The target was a Tse2 ADP-ribosyltransferase toxin domain-containing protein from Sordariomycetes: MTLVSVFRSFPKQLFRVNNGRYVTLRVHRPNRVAYDIVAQNGQVEPKALDLQTYVAPNGASMRPNSPYQQLLVSSSFRGPEVIIYAIAQGTQLPGDLLLVHERSDHYSLQPGAPMSIDDLNRKITDFMWTTARAYTRKQWLEEFPKATEESNFQGHSSRGKKNWNDAPHETT

The starting design was a 69-residue helical minibinder: MDILKYLIDNYPYEEMDDALFYAYEVLSKVLEEDGGKSEYAKKQLKKVMAYIRAENGGEDITVEEILSL

The two are predicted to dock like this:
């Protein structure tokens, strides 16, 4: 069982790397590599309120200044429209949003009540526009030139001890 | 063997970030040590990075498209 924590305020500074100004979550579809949330008839659910049945993903990804976050900003997201939204520790969430810590360094802004996917996108976008400091990729890297948090790998030995006997550098 | 395909086939959603980051670290170190010469490591790193971008809000791209990089 994954250890999931639900917050109604930000326990630490977190960042979202976003394509453009608007948050537009990707709804699950057949054959999609990745998605942000499952919707049924355009409706999304506050799944984190029932931890016994919780299944990720269910929201908008955010991370602290971890090695993974550094990789995202420095290497994965390079377009001129990329915005990094920063939300300060202590920031309160609106009553219809939750912050969920799902694993390692990964947090997720999620619906706190049933709503349409369009409403969720609007509410998260509004939240970012009223509470976050926005950075360009270059500005973010200048202010945060290196990670200040570890990627909390949970200490699980099989993951931390990845057996590279299957690794390709041994087979070249 | 395709590293990304192995990760997709063998790791659940909640472990995938850690697995992708570890693959990135290993491939980057191989390339650092060999001066960027391993074409295999370069190709695998390109795929891992494309998947990371897709998973984190990138373009709507399929696994087959990424694996064909």
């Amino acid at each position: 069982m994954t250890l999931v924590s639900v917050f109604r305020s930000f326990p630490k500074q977190l960042f979202r790397v976003n394509n453009g100004r608007y948050v537009t979550l990707r709804v699950h579809r057949p054959n999609r590599v990745a998605y942000d949330i499952v919707a049924q008839n355009g409706q999304v659910e506050p799944k984190a309120l029932d931890l016994q049945t919780y299944v990720a993903p269910n929201g908008a990804s955010m991370r602290p200044n971890s090695p993974y976050q550094q990789l995202l900003v420095s290497s994965s997201f390079r377009g001129p429209e990329v915005i990094i939204y920063a939300i300060a520790q202590g920031t309160q969430l609106p009553g219809d949003l939750l912050l969920v810590h799902e694993r390692s360094d990964h947090y997720s802004l999620q619906p706190g009540a049933p709503m349409s996917i369009d409403d969720l996108n609007r509410k998260i976008t509004d939240f970012m526009w009223t509470t976050a400091r926005a950075y360009t990729r270059k500005q973010w890297l200048e202010e945060f030139p290196k990670a200040t948090e570890e990627s909390n790998f949970q200490g699980h030995s099989s993951r931390g001890k990845k057996n590279w006997n299957d690794a390709p550098h041994e087979t070249t | 063997m395709d590293i990304l395909k192995y990760l997709i086939d063998n790791y659940p959603y909640e472990e995938m970030d850690d697995a992708l980051f570890y693959a990135y670290e290993v491939l980057s170190k191989v390339l650092e040590e060999d001066g960027g010469k391993s074409e295999y490591a370069k190709k695998q790193l390109k795929k891992v990075m494309a998947y990371i971008r897709a998973e984190n809000g990138g373009e709507d791209i399929t696994v087959e498209e990424i694996l064909s990089l």

The site centred on a helical stretch of the target bearing P67, Y68, L71 and L72, with F77 just beyond it. Binder helices 2 and 3 covered this surface with F21, Y24, M49, I52 and N56. On one flank, binder D17 formed salt bridges with target R63 and R103, and binder Y22 rested against target W164. On the other, the backbone at the end of helix 3 hydrogen-bonded to target N19 and R26, and binder D60 paired with target R29 and R32. All structures and outcomes described here were computed predictions, and none was checked by experiment.

Each trial made one mutation in the parent sequence, meaning the best design up to that point. In trial 1, Y40M left predicted affinity essentially unchanged. Neither tyrosine nor methionine at this helix 3 position made a persistent contact with the target, and the starting design remained the parent sequence.

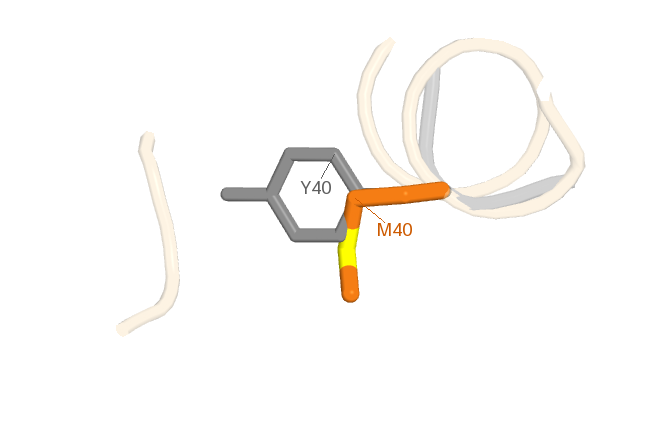
Y40M, with the old binder overlaid on the new pose, the old side chain gray and the new one orange; target residues, blue in the close-ups, are too distant to appear here. Throughout, dashed lines are the polar contacts of just the one model drawn; the text counts only contacts that most of the models share.

Trial 2 introduced A19L in helix 2, and predicted affinity rose. Neither side chain had a lasting contact with the target, although the binder shifted and its Y13 lost contact with target A56. The effect may have been indirect, through the seating of the helix, but the contacts did not explain it. A19L was carried forward.

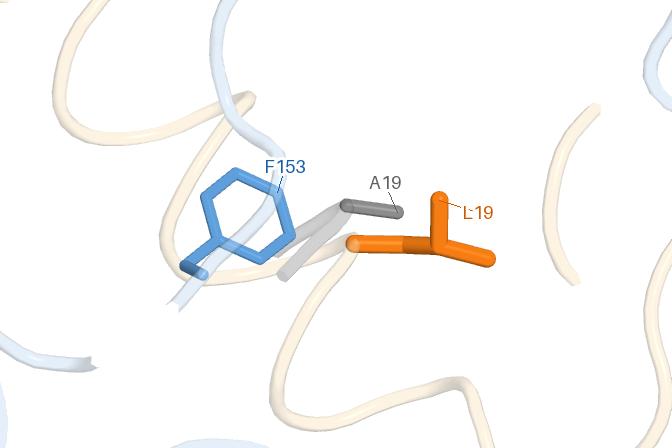
A19L, shown with target F153.

D60H, in trial 3, was predicted neither to stabilize nor to destabilize the complex. The aspartate, in the loop after helix 3, had formed salt bridges with target R29 and R32, whereas histidine only grazed R32. Those ion pairs apparently contributed little, as is common when water competes for the charges. The mutation was not kept.

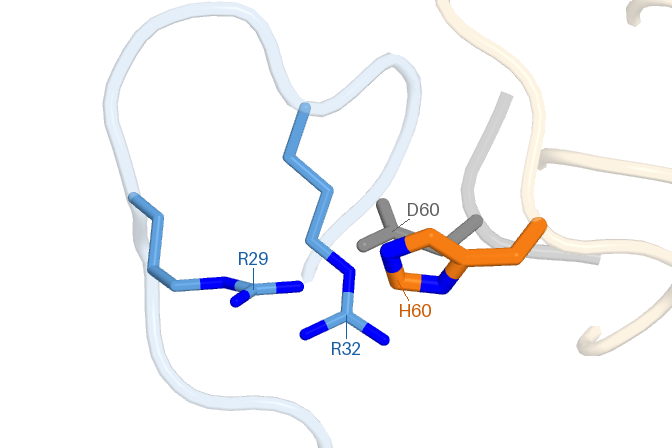
D60H, shown with target R29 and R32.

In trial 4, I61T in the same loop made no appreciable difference to predicted affinity. A marginal contact between isoleucine and target V33 gave way to a hydrogen bond between the backbones of T61 and V33. The new bond brought no evident net benefit, and the parent sequence retained I61.

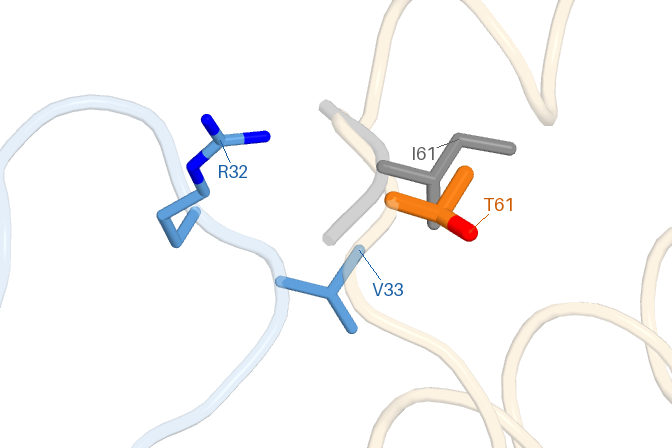
I61T, shown with target R32 and V33.

Predicted affinity held level with P12K in trial 5. The proline, in the loop before helix 2, had only brushed target N165, and lysine found no regular partner. Binder D18 also lost its packing against target F153, without apparent cost. The mutation was set aside.

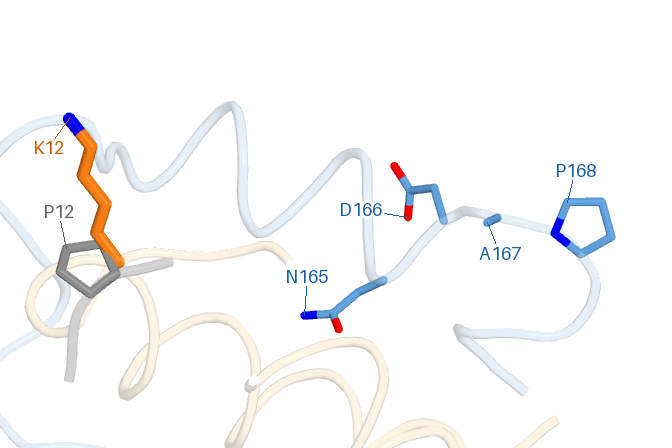
P12K, shown with target N165, D166, A167 and P168.

Trial 6, Y24I in helix 2, was predicted to destabilize the complex. Tyrosine had lain against target L71, which the shorter, branched isoleucine scarcely reached. The binder also moved, and its I52 came away from target Y68. The reach of the aromatic ring probably helped keep this hydrophobic patch covered, and Y24 stayed.

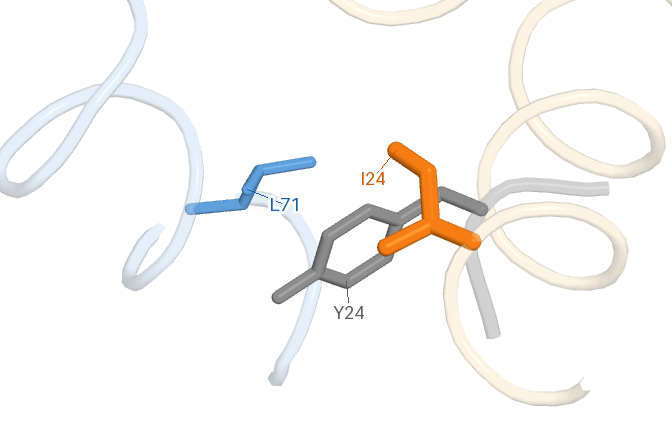
Y24I, shown with target L71.

With D60Y in trial 7, predicted affinity stayed about the same. The salt bridges to target R29 and R32 were replaced by tyrosine packing against target R26, in a shifted pose. Together with D60H, this suggested that the loop did not need a negative charge here, despite the nearby arginines. The parent sequence kept D60.

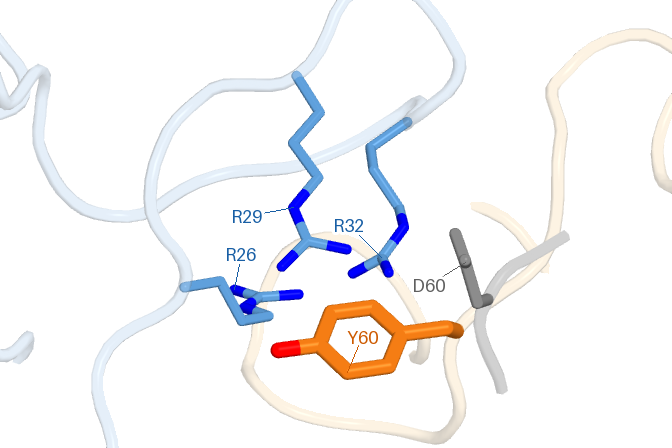
D60Y, shown with target R26, R29 and R32.

Trial 8 made the helix 2 mutation F21A, and predicted affinity fell. Phenylalanine had spanned target P67, Y68 and L71, while alanine, in a repositioned binder, touched Y68 and F153. Binder Y24 gained a hydrogen bond to target S75, but binder D18 lost its bond to target S104, and binder I52 lost contact with target Y68. A methyl group was presumably too small to replace the ring on this nonpolar surface, and the mutation was rejected.

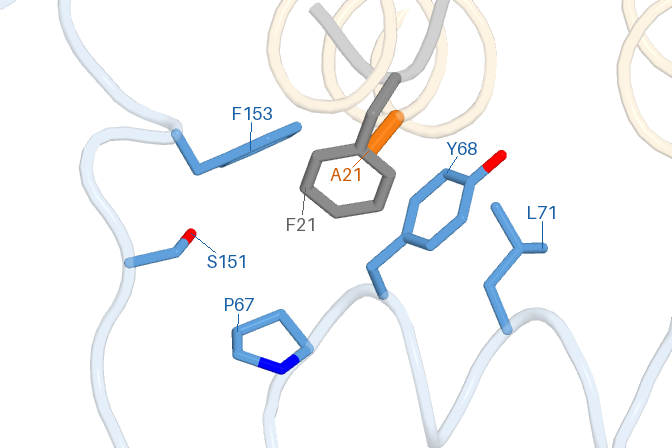
F21A, shown with target P67, Y68, L71, S151 and F153.

In trial 9, L19P had little effect on predicted affinity. Leucine had no sustained target contact, and proline made only a glancing one with target F153. Since proline usually strains a helix, its tolerance here argued against crediting the earlier A19L gain to helix stability or to packing unique to leucine. L19 remained in the parent sequence.

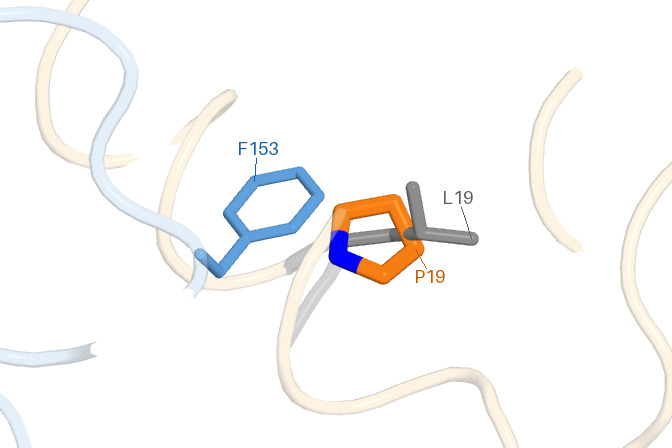
L19P, shown with target F153.

Trial 10 placed E55L near the end of helix 3, and predicted affinity rose sharply. The backbone hydrogen bond to target R26 survived, while the glutamate's packing against target A34 disappeared. As the binder resettled, its Y11 met target R159 and its D60 packed against target R32. Binder D17 gained a hydrogen bond to target Y68 and lost its salt bridge to target R103. Leucine added no contact of its own, so the benefit may have come from the new pose or from removing a charge beside the nonpolar target residues V33 and A34. E55L joined A19L in the parent sequence.

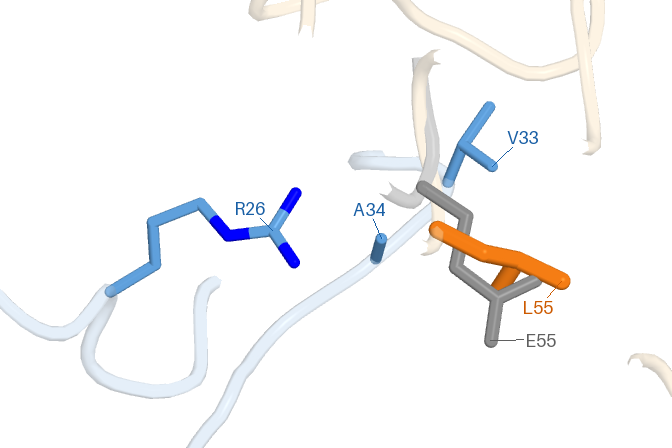
E55L, shown with target R26, V33 and A34.

N56Y, in trial 11, was predicted to destabilize the complex severely. This helix 3 asparagine had hydrogen-bonded to target Y68 while fitting against L72 and F77. Tyrosine kept only the L72 contact and bonded to target R63 instead. The displaced binder picked up other interactions, including the salt bridge from its D17 to target R103 and contacts from its M49 and R53 to target S75, but these did not compensate. The space seemed to suit a compact polar side chain, and N56 was retained.

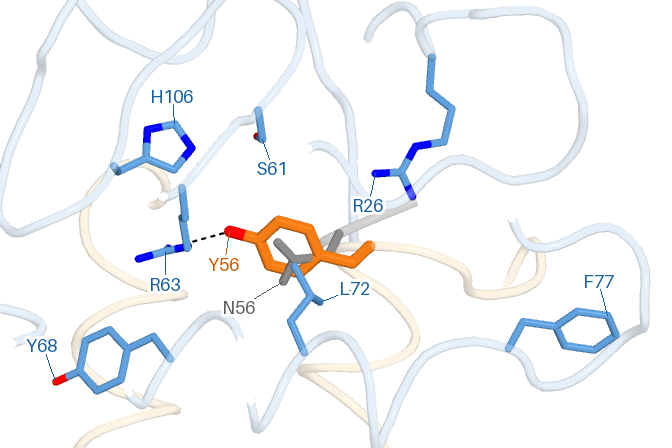
N56Y, shown with target residues including R63, Y68, L72 and F77.

Trial 12 repeated F21A, now alongside E55L, and predicted affinity fell steeply. Of the ring's contacts with target P67, Y68, L71 and F153, alanine preserved only the one with Y68. Binder M49 gained contact with target S75, but binder Y11 and I66 parted from target R159 and V33, respectively, and the hydrogen bond from binder D17 to target Y68 was lost. Losses in both backgrounds pointed to F21 as an anchor, and it stayed.

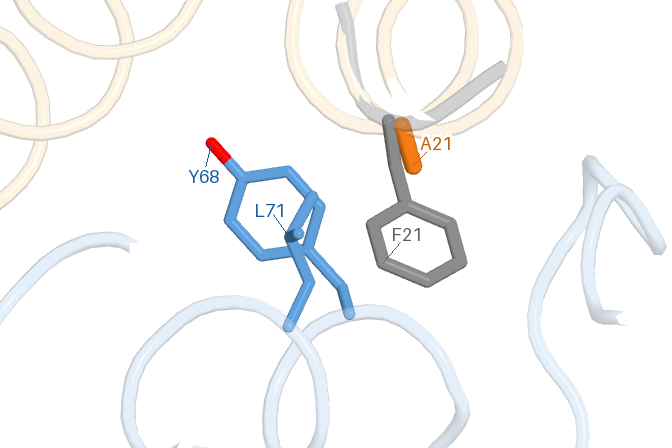
F21A, with the old binder overlaid on the new pose, shown with target Y68 and L71.

In trial 13, G57A at the end of helix 3 was predicted to stabilize the complex. Alanine maintained the backbone hydrogen bond to target N19 and added packing against target F77. Elsewhere, binder L55 reached target A34, binder F21 and D60 lost their respective packing against target F153 and R32, and binder R53 approached the like-charged target R78. The added nonpolar contact, perhaps helped by alanine's greater preference for helices, plausibly outweighed those costs. G57A entered the parent sequence.

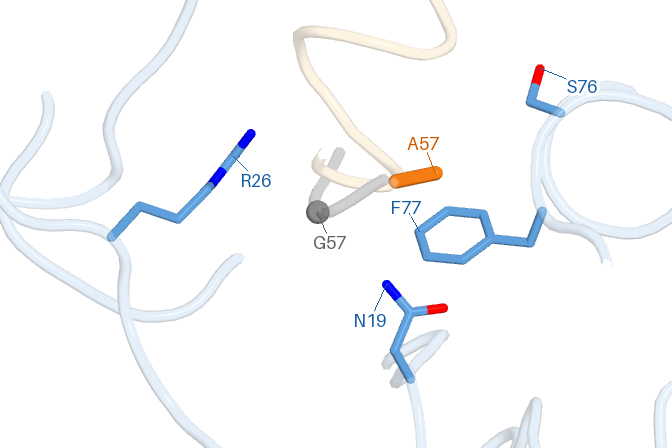
G57A, shown with target N19, R26, S76 and F77.

D9K in helix 1 lowered predicted affinity in trial 14. Neither residue engaged the target consistently, and the one contact lost was elsewhere, between binder A54 and target V33. Added positive charge might have been unfavorable near an arginine-rich site, but the contacts offered no direct explanation. The mutation was dropped.

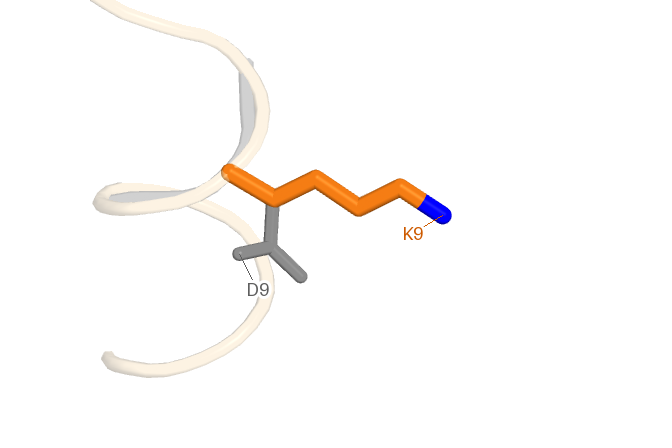
D9K, with no target residue near enough to be drawn.

Trial 15 tested D17W in helix 2, which caused a large fall in predicted affinity. Aspartate had made a salt bridge with target R63 and had both hydrogen-bonded to and packed against target Y68. Tryptophan gave these up to lie against target S61 and H106. Binder N56 also lost its hydrogen bond to target Y68, and new contacts from binder E15 and Y51 did not offset the damage. The bulky ring likely disrupted a polar network that the small carboxylate had supported, and D17 was kept.

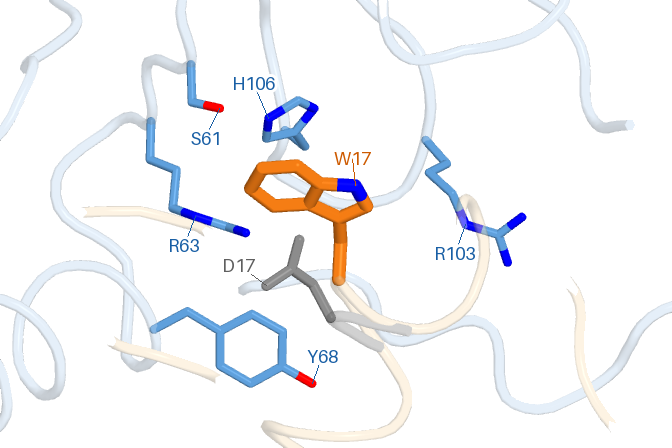
D17W, shown with target S61, R63, Y68, R103 and H106.

In trial 16, D34T left predicted affinity about where it had been. This helix 2 position had no enduring target contact with either side chain, and the parent sequence did not change.

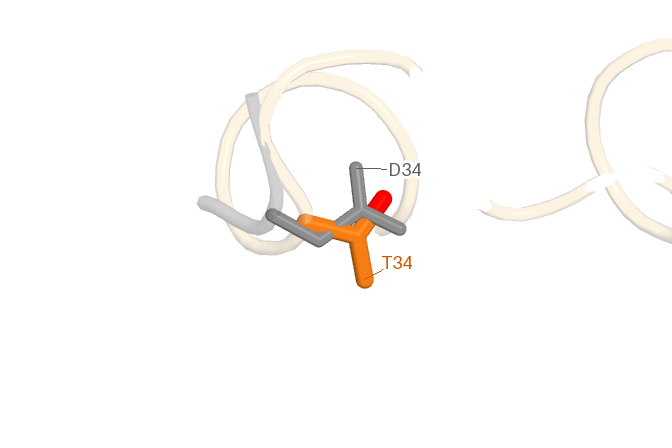
D34T, with no target residue within drawing range.

The best design overall combined A19L, E55L and G57A. Its interface was modelled with confidence, and its predicted affinity was far above that of the starting design.

Final sequence: MDILKYLIDNYPYEEMDDLLFYAYEVLSKVLEEDGGKSEYAKKQLKKVMAYIRALNAGEDITVEEILSL

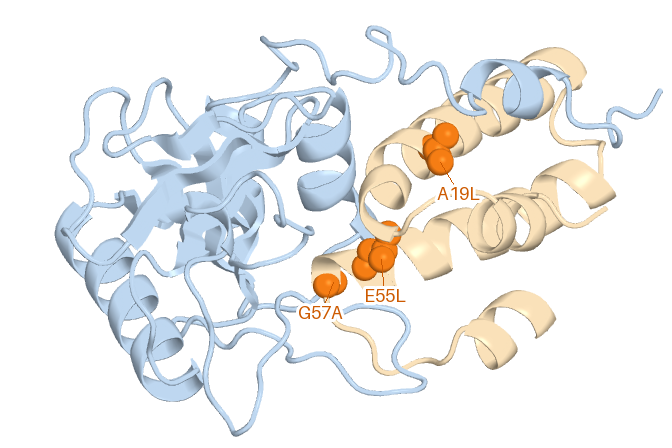
The whole final complex, with the target pale blue, the binder pale orange and the side chains that differ from the start as orange spheres.

For this target, the predictions favored a binder that covered target P67, Y68 and L71 with aromatic side chains at binder positions 21 and 24, accompanied by M49 and I52, which were not varied. Beside that patch they favored compact polar residues: binder D17 to pair with target R63, and both D17 and N56 to hydrogen-bond to target Y68. At the end of helix 3, they preferred leucine to glutamate at position 55 and alanine to glycine at position 57, next to target A34 and F77, with the backbone bonds to target R26 and N19 intact. Leucine at binder position 19 also helped for unclear reasons, and proline did about as well.

The predictions disfavored trimming the rings at binder positions 21 and 24, putting bulky aromatics at 17 or 56, and reversing the charge at 9. The mutations tried at binder positions 12, 34, 40, 60 and 61 made little difference, even when they removed salt bridges or added a hydrogen bond. Predicted affinity appeared to depend much more on the fit around target Y68 and L71 and at the end of binder helix 3.